User: The target is the exodeoxyribonuclease VII large subunit from Acinetobacter (perhaps one domain of it), and the binder is a nanobody.
Target sequence: MSDPQLSLSEYLGTVQEVIRLTFDEPVWVRAEIRNLNVKGGHYYLELAEKDADTDKVIASCKATIWKFSASKIVLKFERETGIELASDLNVLIKIRARFDPQYGFSVNIEEIDSSFTLGEIAKRYQQIVERLTQEGLIHKNKLLPTPFDIQNVLVIAPQNAAGLGDFKKDADALERNRVCHFVYQSATFQGNTAAVSLMESVP
Starting nanobody, which is the first reference: QVQLQESGGGLVQPGGSLRLSCAASGSSISGKNVGWYRQAPGKQREPVAISPSPDELLYAEPVKGRFTISRDNAQNKVYLQMNSLKPEDTAVYYCWLAPPNSKEESWGQGTQVTVSS

Co-folded model of the target and the binder:
């Protein structure tokens, strides 16, 4: 036999070994979570990177946080950021490459840098505020009353009734209660529409 | 579909040792996540030790230093060496297998481990 021949599984087994030996150390990668599904306590993610100019997906792969690791990784992230791990978040993750001859390429997530995600949320919040200010949709007085020295801060959602009611409630709350006041308002922050929600403990 | 069969459970005194074995059939364990979970009476099934690859071994905090997971890809077997056993280790132990990049999981029938005087 002048040329070697392999079965498909033998060939893909060599690919698996090359990947294991070549990517033998985990690395930090920035990505957006496009999809997240929890099954059996395991987190199954689809990761993507979009071109900043065209918004087209230029890279994607599947990722897993196994149940064993999820209580440490995900609980830490959620405690440190105050938000659930979810689709449309920008994350900095420590990943290890995996390849299976039957199921293909994926990565295991070993860590998440919570500070990166908080910084990305803060940037998007600032961009939204700047855009709304330029359009005359935000008055400076409505944004100033956020108390920094209070341990718990309300989650504020921009909604027709919530947006109007929340700003009026903020003014009323400052007048009625100097100690602590909270408005129970759920806010969803995802992708390009995300806004920063600050969570402080109730005094 | 992968079939997993555990063996090696039993009754042991505190401080004793047991070695669990899991024989896999129907698919190779090579390149797959394998591991052991346990379920004590009235508790949820919890992970004990997993091996996502031959070079990576992860242990639950209560068993670190006492339990050792290993795999033999050629014989398609997974092992759990349990040393310095405590009464709180009493549970049904399940072999677990999950391919990467797949939501499928496979479980064994379980083997009882009882640690008592």
């Amino acid at each position: 036999m002048s040329d070697p021949q392999l079965s498909l599984s033998e060939y893909l087994g060599t690919v698996q070994e090359v990947i294991r030996l070549t990517f033998d150390e985990p690395v930090w990668v920035r990505a957006e979570i496009r999809n997240l599904n929890v099954k059996g306590g395991h987190y199954y993610l689809e990761l993507a990177e979009k071109d900043a100019d065209t918004d087209k997906v230029i890279a994607s792969c599947k990722a897993t946080i196994w149940k064993f690791s999820a209580s440490k990784i995900v609980l830490k992230f959620e405690r440190e950021t105050g938000i659930e791990l979810a689709s449309d978040l920008n994350v900095l993750i420590k990943i290890r490459a995996r390849f299976d001859p039957q199921y293909g390429f994926s990565v295991n997530i070993e860590e998440i840098d919570s500070s990166f995600t908080l910084g990305e949320i803060a940037k998007r919040y600032q961009q939204i505020v700047e855009r709304l200010t330029q359009e005359g949709l935000i008055h400076k007085n409505k944004l100033l009353p956020t108390p920094f020295d209070i341990q718990n801060v309300l989650v504020i959602a921009p909604q027709n009734a919530a947006g109007l009611g929340d700003f009026k409630k903020d003014a009323d709350a400052l007048e009625r209660n100097r100690v602590c006041h909270f408005v129970y308002q759920s806010a969803t922050f995802q992708g390009n529409t995300a806004a920063v929600s600050l969570m402080e403990s109730v005094p | 579909q992968v079939q997993l069969q555990e063996s090696g459970g039993g009754l042991v005194q505190p401080g004793g040792s047991l070695r669990l074995s899991c024989a896999a059939s129907g698919s190779s364990i090579s390149g797959k996540n394998v591991g052991w979970y346990r379920q004590a009476p009235g508790k949820q099934r919890e992970p004990v030790a997993i091996s996502p690859s031959p070079d990576e071994l992860l242990y639950a905090e209560p068993v670190k230093g006492r339990f050792t997971i290993s795999r033999d890809n050629a014989q398609n077997k997974v092992y759990l060496q349990m040393n310095s056993l405590k009464p709180e280790d009493t549970a049904v132990y399940y072999c677990w297998l999950a391919p990467p990049n797949s939501k499928e999981e496979s479980w064994g029938q379980g083997t009882q481990v009882t640690v008592s005087s």
Structures and outcomes here are all computed, and no laboratory measurement stands behind any of them. Residue numbers simply count along each chain as shown, not by an antibody scheme. First edit: W96L, in CDR3. How does it fare?

Model: W96L is predicted to bind worse, so the reference stays as it is. In the reference, the binder's W96 lies against the target's H42 and W66. The model finds no reliable placement for L96, so its new contacts can't be described. A likely reason is that leucine is smaller and lacks the aromatic face that suits two aromatic neighbours.

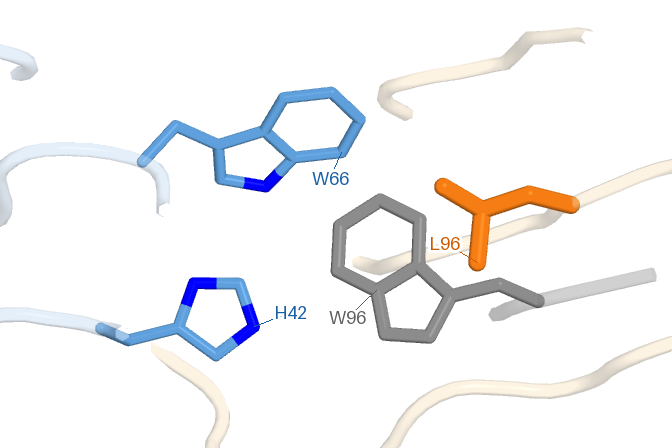
Close-up of W96L, with the old side chain in gray, the new one in orange and the target's H42 and W66 in blue. Throughout, dashed lines are the polar contacts of just the one model drawn; the text goes by what most predictions agree on, which may be fewer bonds.

User: Next, K32T in CDR1, a charged side chain exchanged for a short polar one?

Model: This variant is far inferior by the score, and K32 is kept. K32 forms a salt bridge with the target's D100. Threonine has no charge to offer that aspartate, which probably explains much of the loss, though the variant's own pose is too uncertain to read.

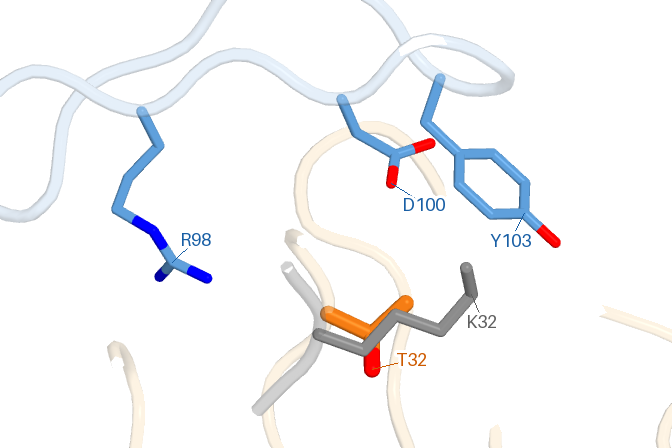
Close-up of K32T beside the target's R98, D100 and Y103.

User: What about Y59M, in CDR2?

Model: The score hardly moves, and the reference is unchanged. Y59 only grazes the target's F68, and M59 does the same. Elsewhere the binder's E105 no longer rests against the target's H42, with little apparent cost. Position 59 seems to sit at the edge of the interface, where one uncharged side chain can stand in for another.

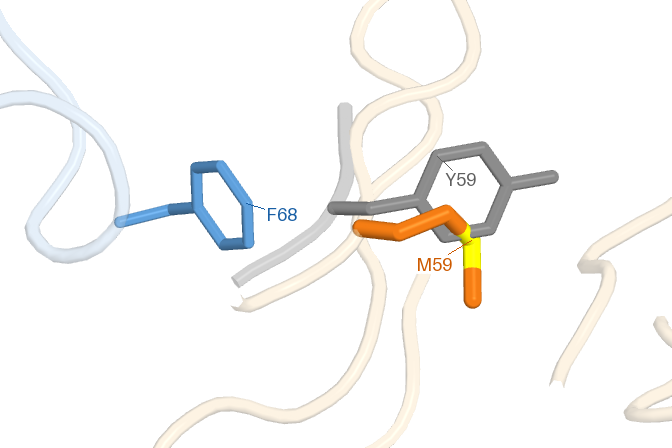
Close-up of Y59M beside the target's F68.

User: S102T, in CDR3, adds just one methyl group. Does it matter?

Model: It does: the variant is predicted to bind worse, and S102 remains. The serine sits against the target's Y103. No dependable pose emerges for T102, but even a little extra bulk may be unwelcome if the space beside that tyrosine is tight.

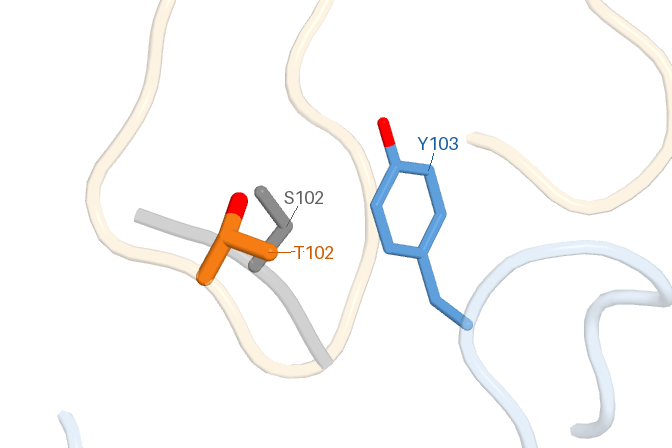
Close-up of S102T beside the target's Y103.

User: And P99Q, also in CDR3?

Model: P99Q is predicted to bind far worse, so the reference keeps its proline. P99 makes nonpolar contact with the ring of the target's Y103. Glutamine is longer, more flexible and polar, so it is probably a poorer partner for that ring. The variant's actual contacts remain unclear.

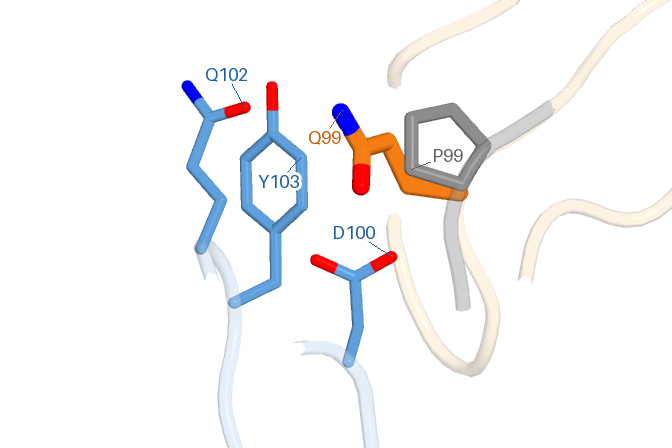
Close-up of P99Q, with the variant laid onto the earlier design's pose, near the target's D100, Q102 and Y103.

User: Back to position 59, this time with a positive charge: Y59R?

Model: By the score, Y59R is inferior, and Y59 stays. R59 still only skims the target's F68, so the notable changes lie elsewhere. The binder's E56 gains a salt bridge with the target's R98, while G31, N33 and P52 all lose their hydrogen bonds to that same arginine. Those losses fit the poorer result, but the contacts don't show why an arginine at 59 would cause them.

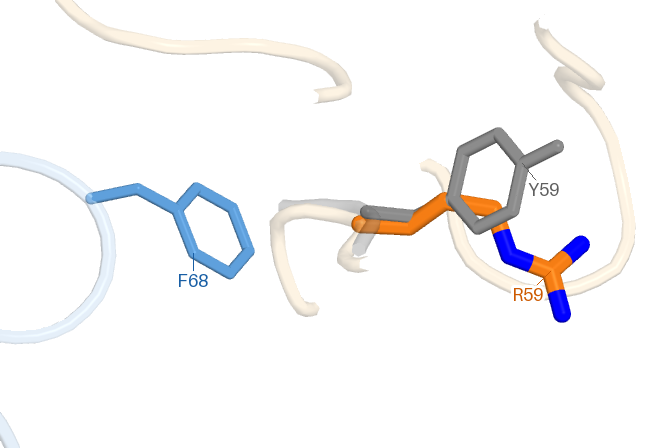
Close-up of Y59R beside the target's F68.

User: K32N, in CDR1, offers a different polar side chain at position 32. Is that any different from threonine?

Model: No, it is also predicted to bind far worse, and the reference still carries K32. Asparagine can form hydrogen bonds but has no positive charge for the target's D100. Since both neutral replacements fail badly, the charge itself looks important, although neither variant gives a trustworthy pose.

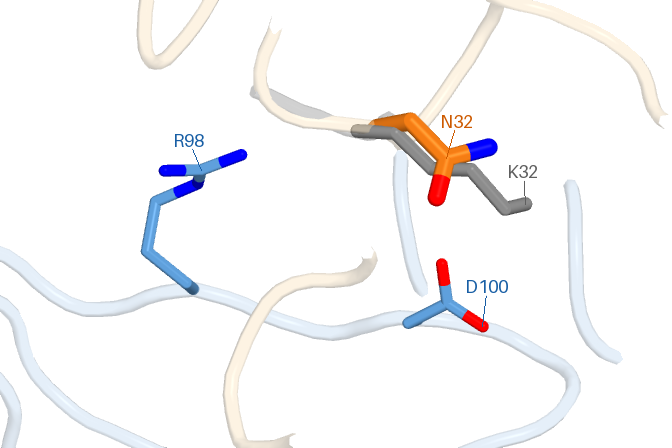
Close-up of K32N, with the variant laid onto the earlier design's pose, near the target's R98 and D100.

User: What does P100G do in CDR3?

Model: It makes the prediction far worse, so P100 is retained. The proline lies against the target's R98 and D100. Glycine removes that side chain and lets the loop flex more, and either effect could hurt. With no confident placement for G100, the two can't be separated.

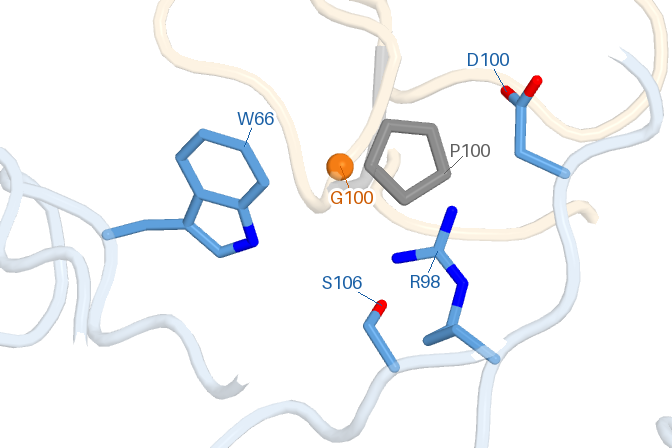
Close-up of P100G near the target's W66, R98, D100 and S106.

User: S102F puts a large aromatic ring at position 102, in CDR3. How does that do?

Model: It is far inferior by the score, and the reference holds on to S102. One might hope for ring-to-ring contact with the target's Y103, which the serine already touches. The prediction doesn't bear that out. Phenylalanine is much larger than serine, which again suggests limited room, though the new pose is unresolved.

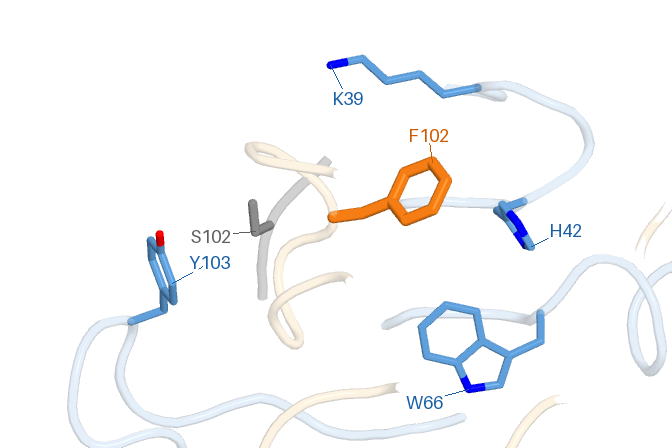
Close-up of S102F near the target's K39, H42, W66 and Y103.

User: K103D, in CDR3, reverses a charge. What happens?

Model: The variant is predicted to bind worse, and K103 stays in place. K103 hydrogen-bonds to the target's N37, lies along Y44, and uses its backbone to hydrogen-bond to K39. Aspartate is shorter and oppositely charged, so it probably can't reproduce the side chain's part in this. Where D103 ends up is not clear.

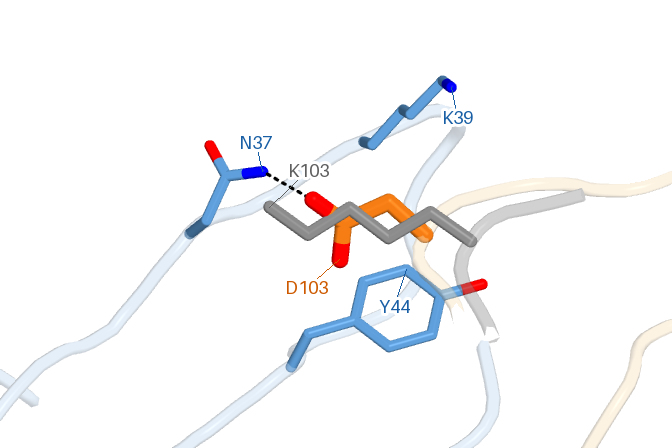
Close-up of K103D near the target's N37, K39 and Y44.

User: And a negative charge at position 102, with S102D?

Model: S102D is predicted to bind far worse, leaving the reference as before. Like threonine and phenylalanine, aspartate is bulkier than the serine that sits against the target's Y103, and it also brings a charge. A small side chain is the simplest need that fits all three results, but no reliable pose confirms it.

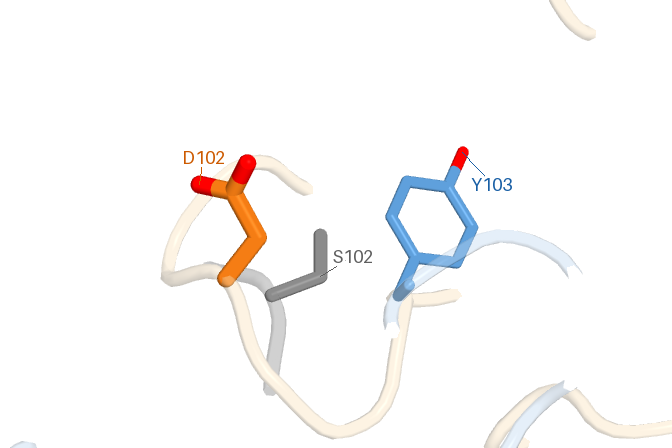
Close-up of S102D beside the target's Y103.

User: E56Y, in CDR2, swaps an acid for an aromatic. Is that a good trade?

Model: Not by the score, which puts it below the reference, so E56 is kept. E56 has a salt bridge with the target's R96 but also sits near E110, a like charge. Tyrosine would ease that repulsion at the price of the salt bridge, and the bridge seems to matter more. The variant's pose is too uncertain to check.

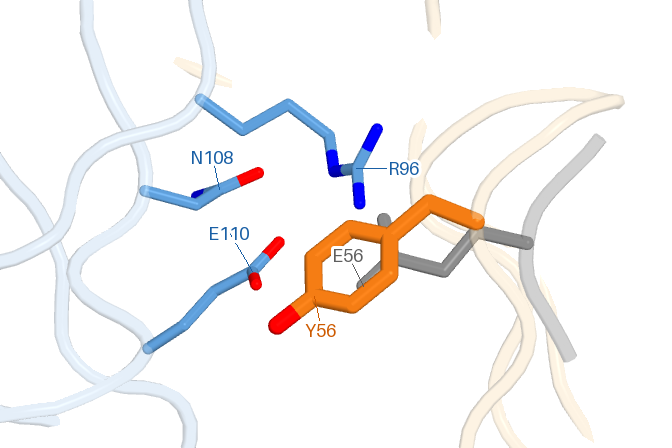
Close-up of E56Y near the target's R96, N108 and E110.

User: K103G removes the side chain at 103 altogether. What then?

Model: It is predicted to bind worse, and the lysine remains. Glycine still has a backbone that could meet the target's K39, but it has nothing to reach N37 or cover Y44. As aspartate does poorly here too, the long lysine side chain appears to earn its place, though G103 has no clear pose.

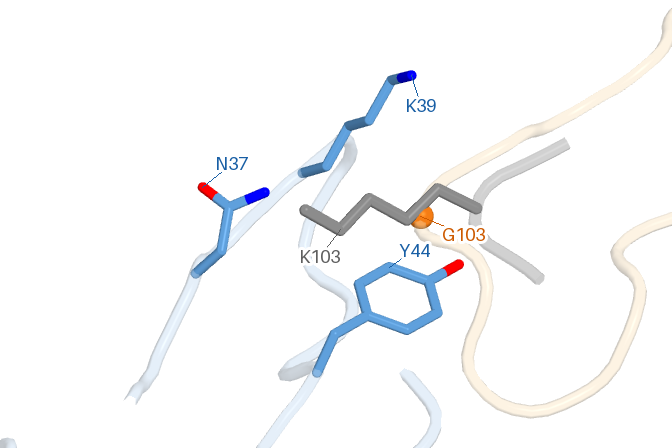
Close-up of K103G near the target's N37, K39 and Y44.

User: What about G31L, in CDR1?

Model: G31L is inferior by the score, and G31 stays. The glycine's contribution is a backbone hydrogen bond to the target's R98. Leucine also has a backbone, but its bulky side chain may keep the loop from coming as close. That is only an inference, since L31 can't be placed with confidence.

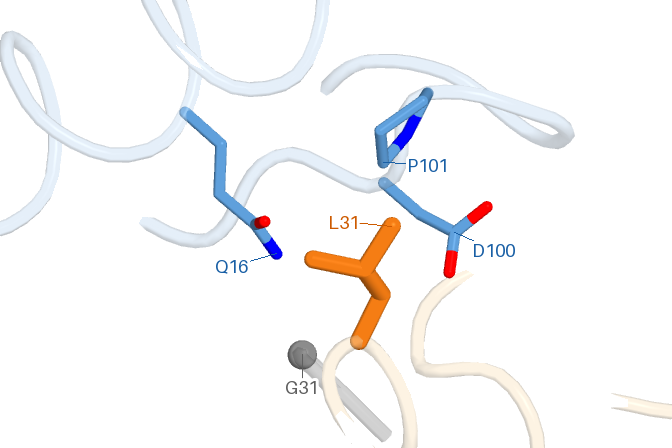
Close-up of G31L near the target's Q16, D100 and P101.

User: And S30P, right beside it in CDR1?

Model: This variant is also predicted to bind worse, so nothing is carried forward. S30 just touches the target's Q16, and P30 makes only slight contact with Q16 and D100. Nearby, K32 now lies against D100 and E56 gains a salt bridge with R98, yet G31, N33 and P52 lose their hydrogen bonds to R98. Proline's rigidity may disturb the loop.

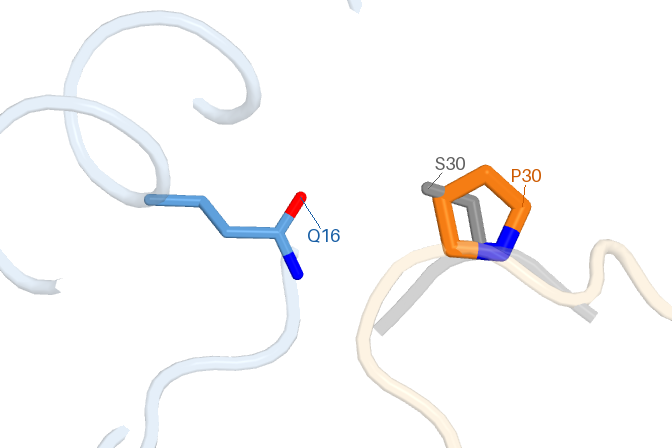
Close-up of S30P beside the target's Q16.

User: L58Y, in CDR2, replaces an aliphatic side chain with an aromatic one. Outcome?

Model: L58Y is superior by the score and becomes the new reference. Both L58 and Y58 lie against the target's F68, but with tyrosine there the binder's P52 and W96 touch F68 as well. E105 loses its packing against H42. An aromatic ring probably suits F68 better than leucine does, and the added contacts around it fit the gain.

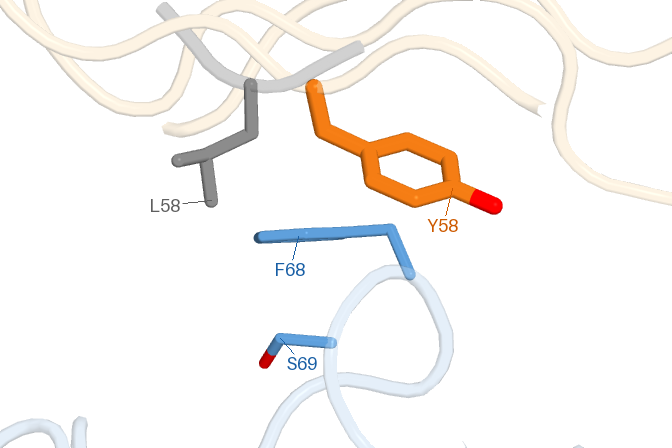
Close-up of L58Y near the target's F68 and S69.

User: With Y58 in place, what does P52E do in CDR2?

Model: It is predicted to bind better, so the reference now carries both Y58 and E52. P52 had been resting on the target's F68. E52 keeps that contact and adds a salt bridge with R98, a hydrogen bond to N108 and a backbone hydrogen bond to R98. A negative charge facing an arginine is a plausible source of the improvement.

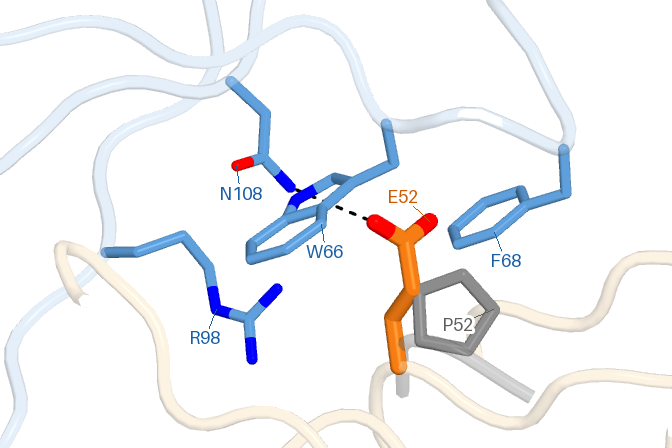
Close-up of P52E near the target's W66, F68, R98 and N108.

User: On that reference, how about N101G, in CDR3?

Model: N101G is superior by the score and is carried forward too. That is striking, because N101 touches the target's K62, Y103, F105 and S106, and its side chain hydrogen-bonds to the backbone of Y103 and F105. G101 gives all that up for backbone hydrogen bonds to K62 and S106. Glycine's small size and flexibility may let the loop sit closer, but the contacts alone don't fully explain the gain.

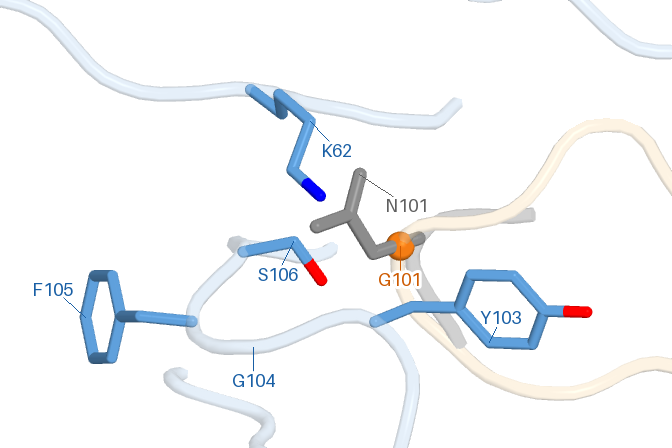
Close-up of N101G near the target's K62, Y103, G104, F105 and S106.

User: Which design ends up best, and how far is it from the start?

Model: The best is the last reference, with L58Y, P52E and N101G together. It is predicted to bind far better than the starting design, and its modelled interface is a confident one.
Final nanobody: QVQLQESGGGLVQPGGSLRLSCAASGSSISGKNVGWYRQAPGKQREPVAISESPDELYYAEPVKGRFTISRDNAQNKVYLQMNSLKPEDTAVYYCWLAPPGSKEESWGQGTQVTVSS

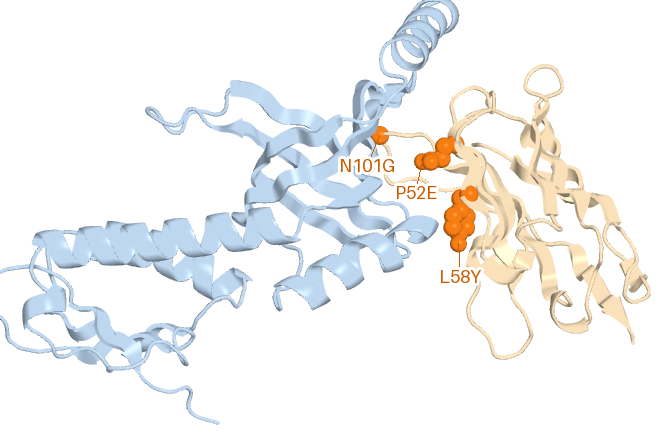
The whole final complex, with the target in pale blue, the binder in pale orange and the side chains that differ from the start as orange spheres.

User: So what does this target want from a binder?

Model: The predictions favor three things.

The first is aromatic cover for the target's F68, H42 and W66. Tyrosine at 58 outscores leucine, and W96, which reaches all three in the final model, should not shrink to leucine.

The second is charge matched to charge. K32 faces D100, and both neutral substitutes are far worse. E52 pairs with R98 and E56 with R96; losing E56 costs more than its closeness to E110 seems to. K103 should stay long enough to reach N37 and Y44, as neither aspartate nor glycine replaces it.

The third is a compact, well-shaped set of loops. Around the target's Y103, keep P99 and a serine at 102, where threonine, phenylalanine and aspartate all score lower. Keep P100 against R98 and D100. Glycine is favored at 101, though the reason is unsettled, and also at 31, where leucine does worse. Avoid proline at 30.

Position 59 matters less: methionine is about as good as tyrosine, but arginine is not. Each of these lessons rests on only a few predicted substitutions, so they are best treated as hypotheses to test.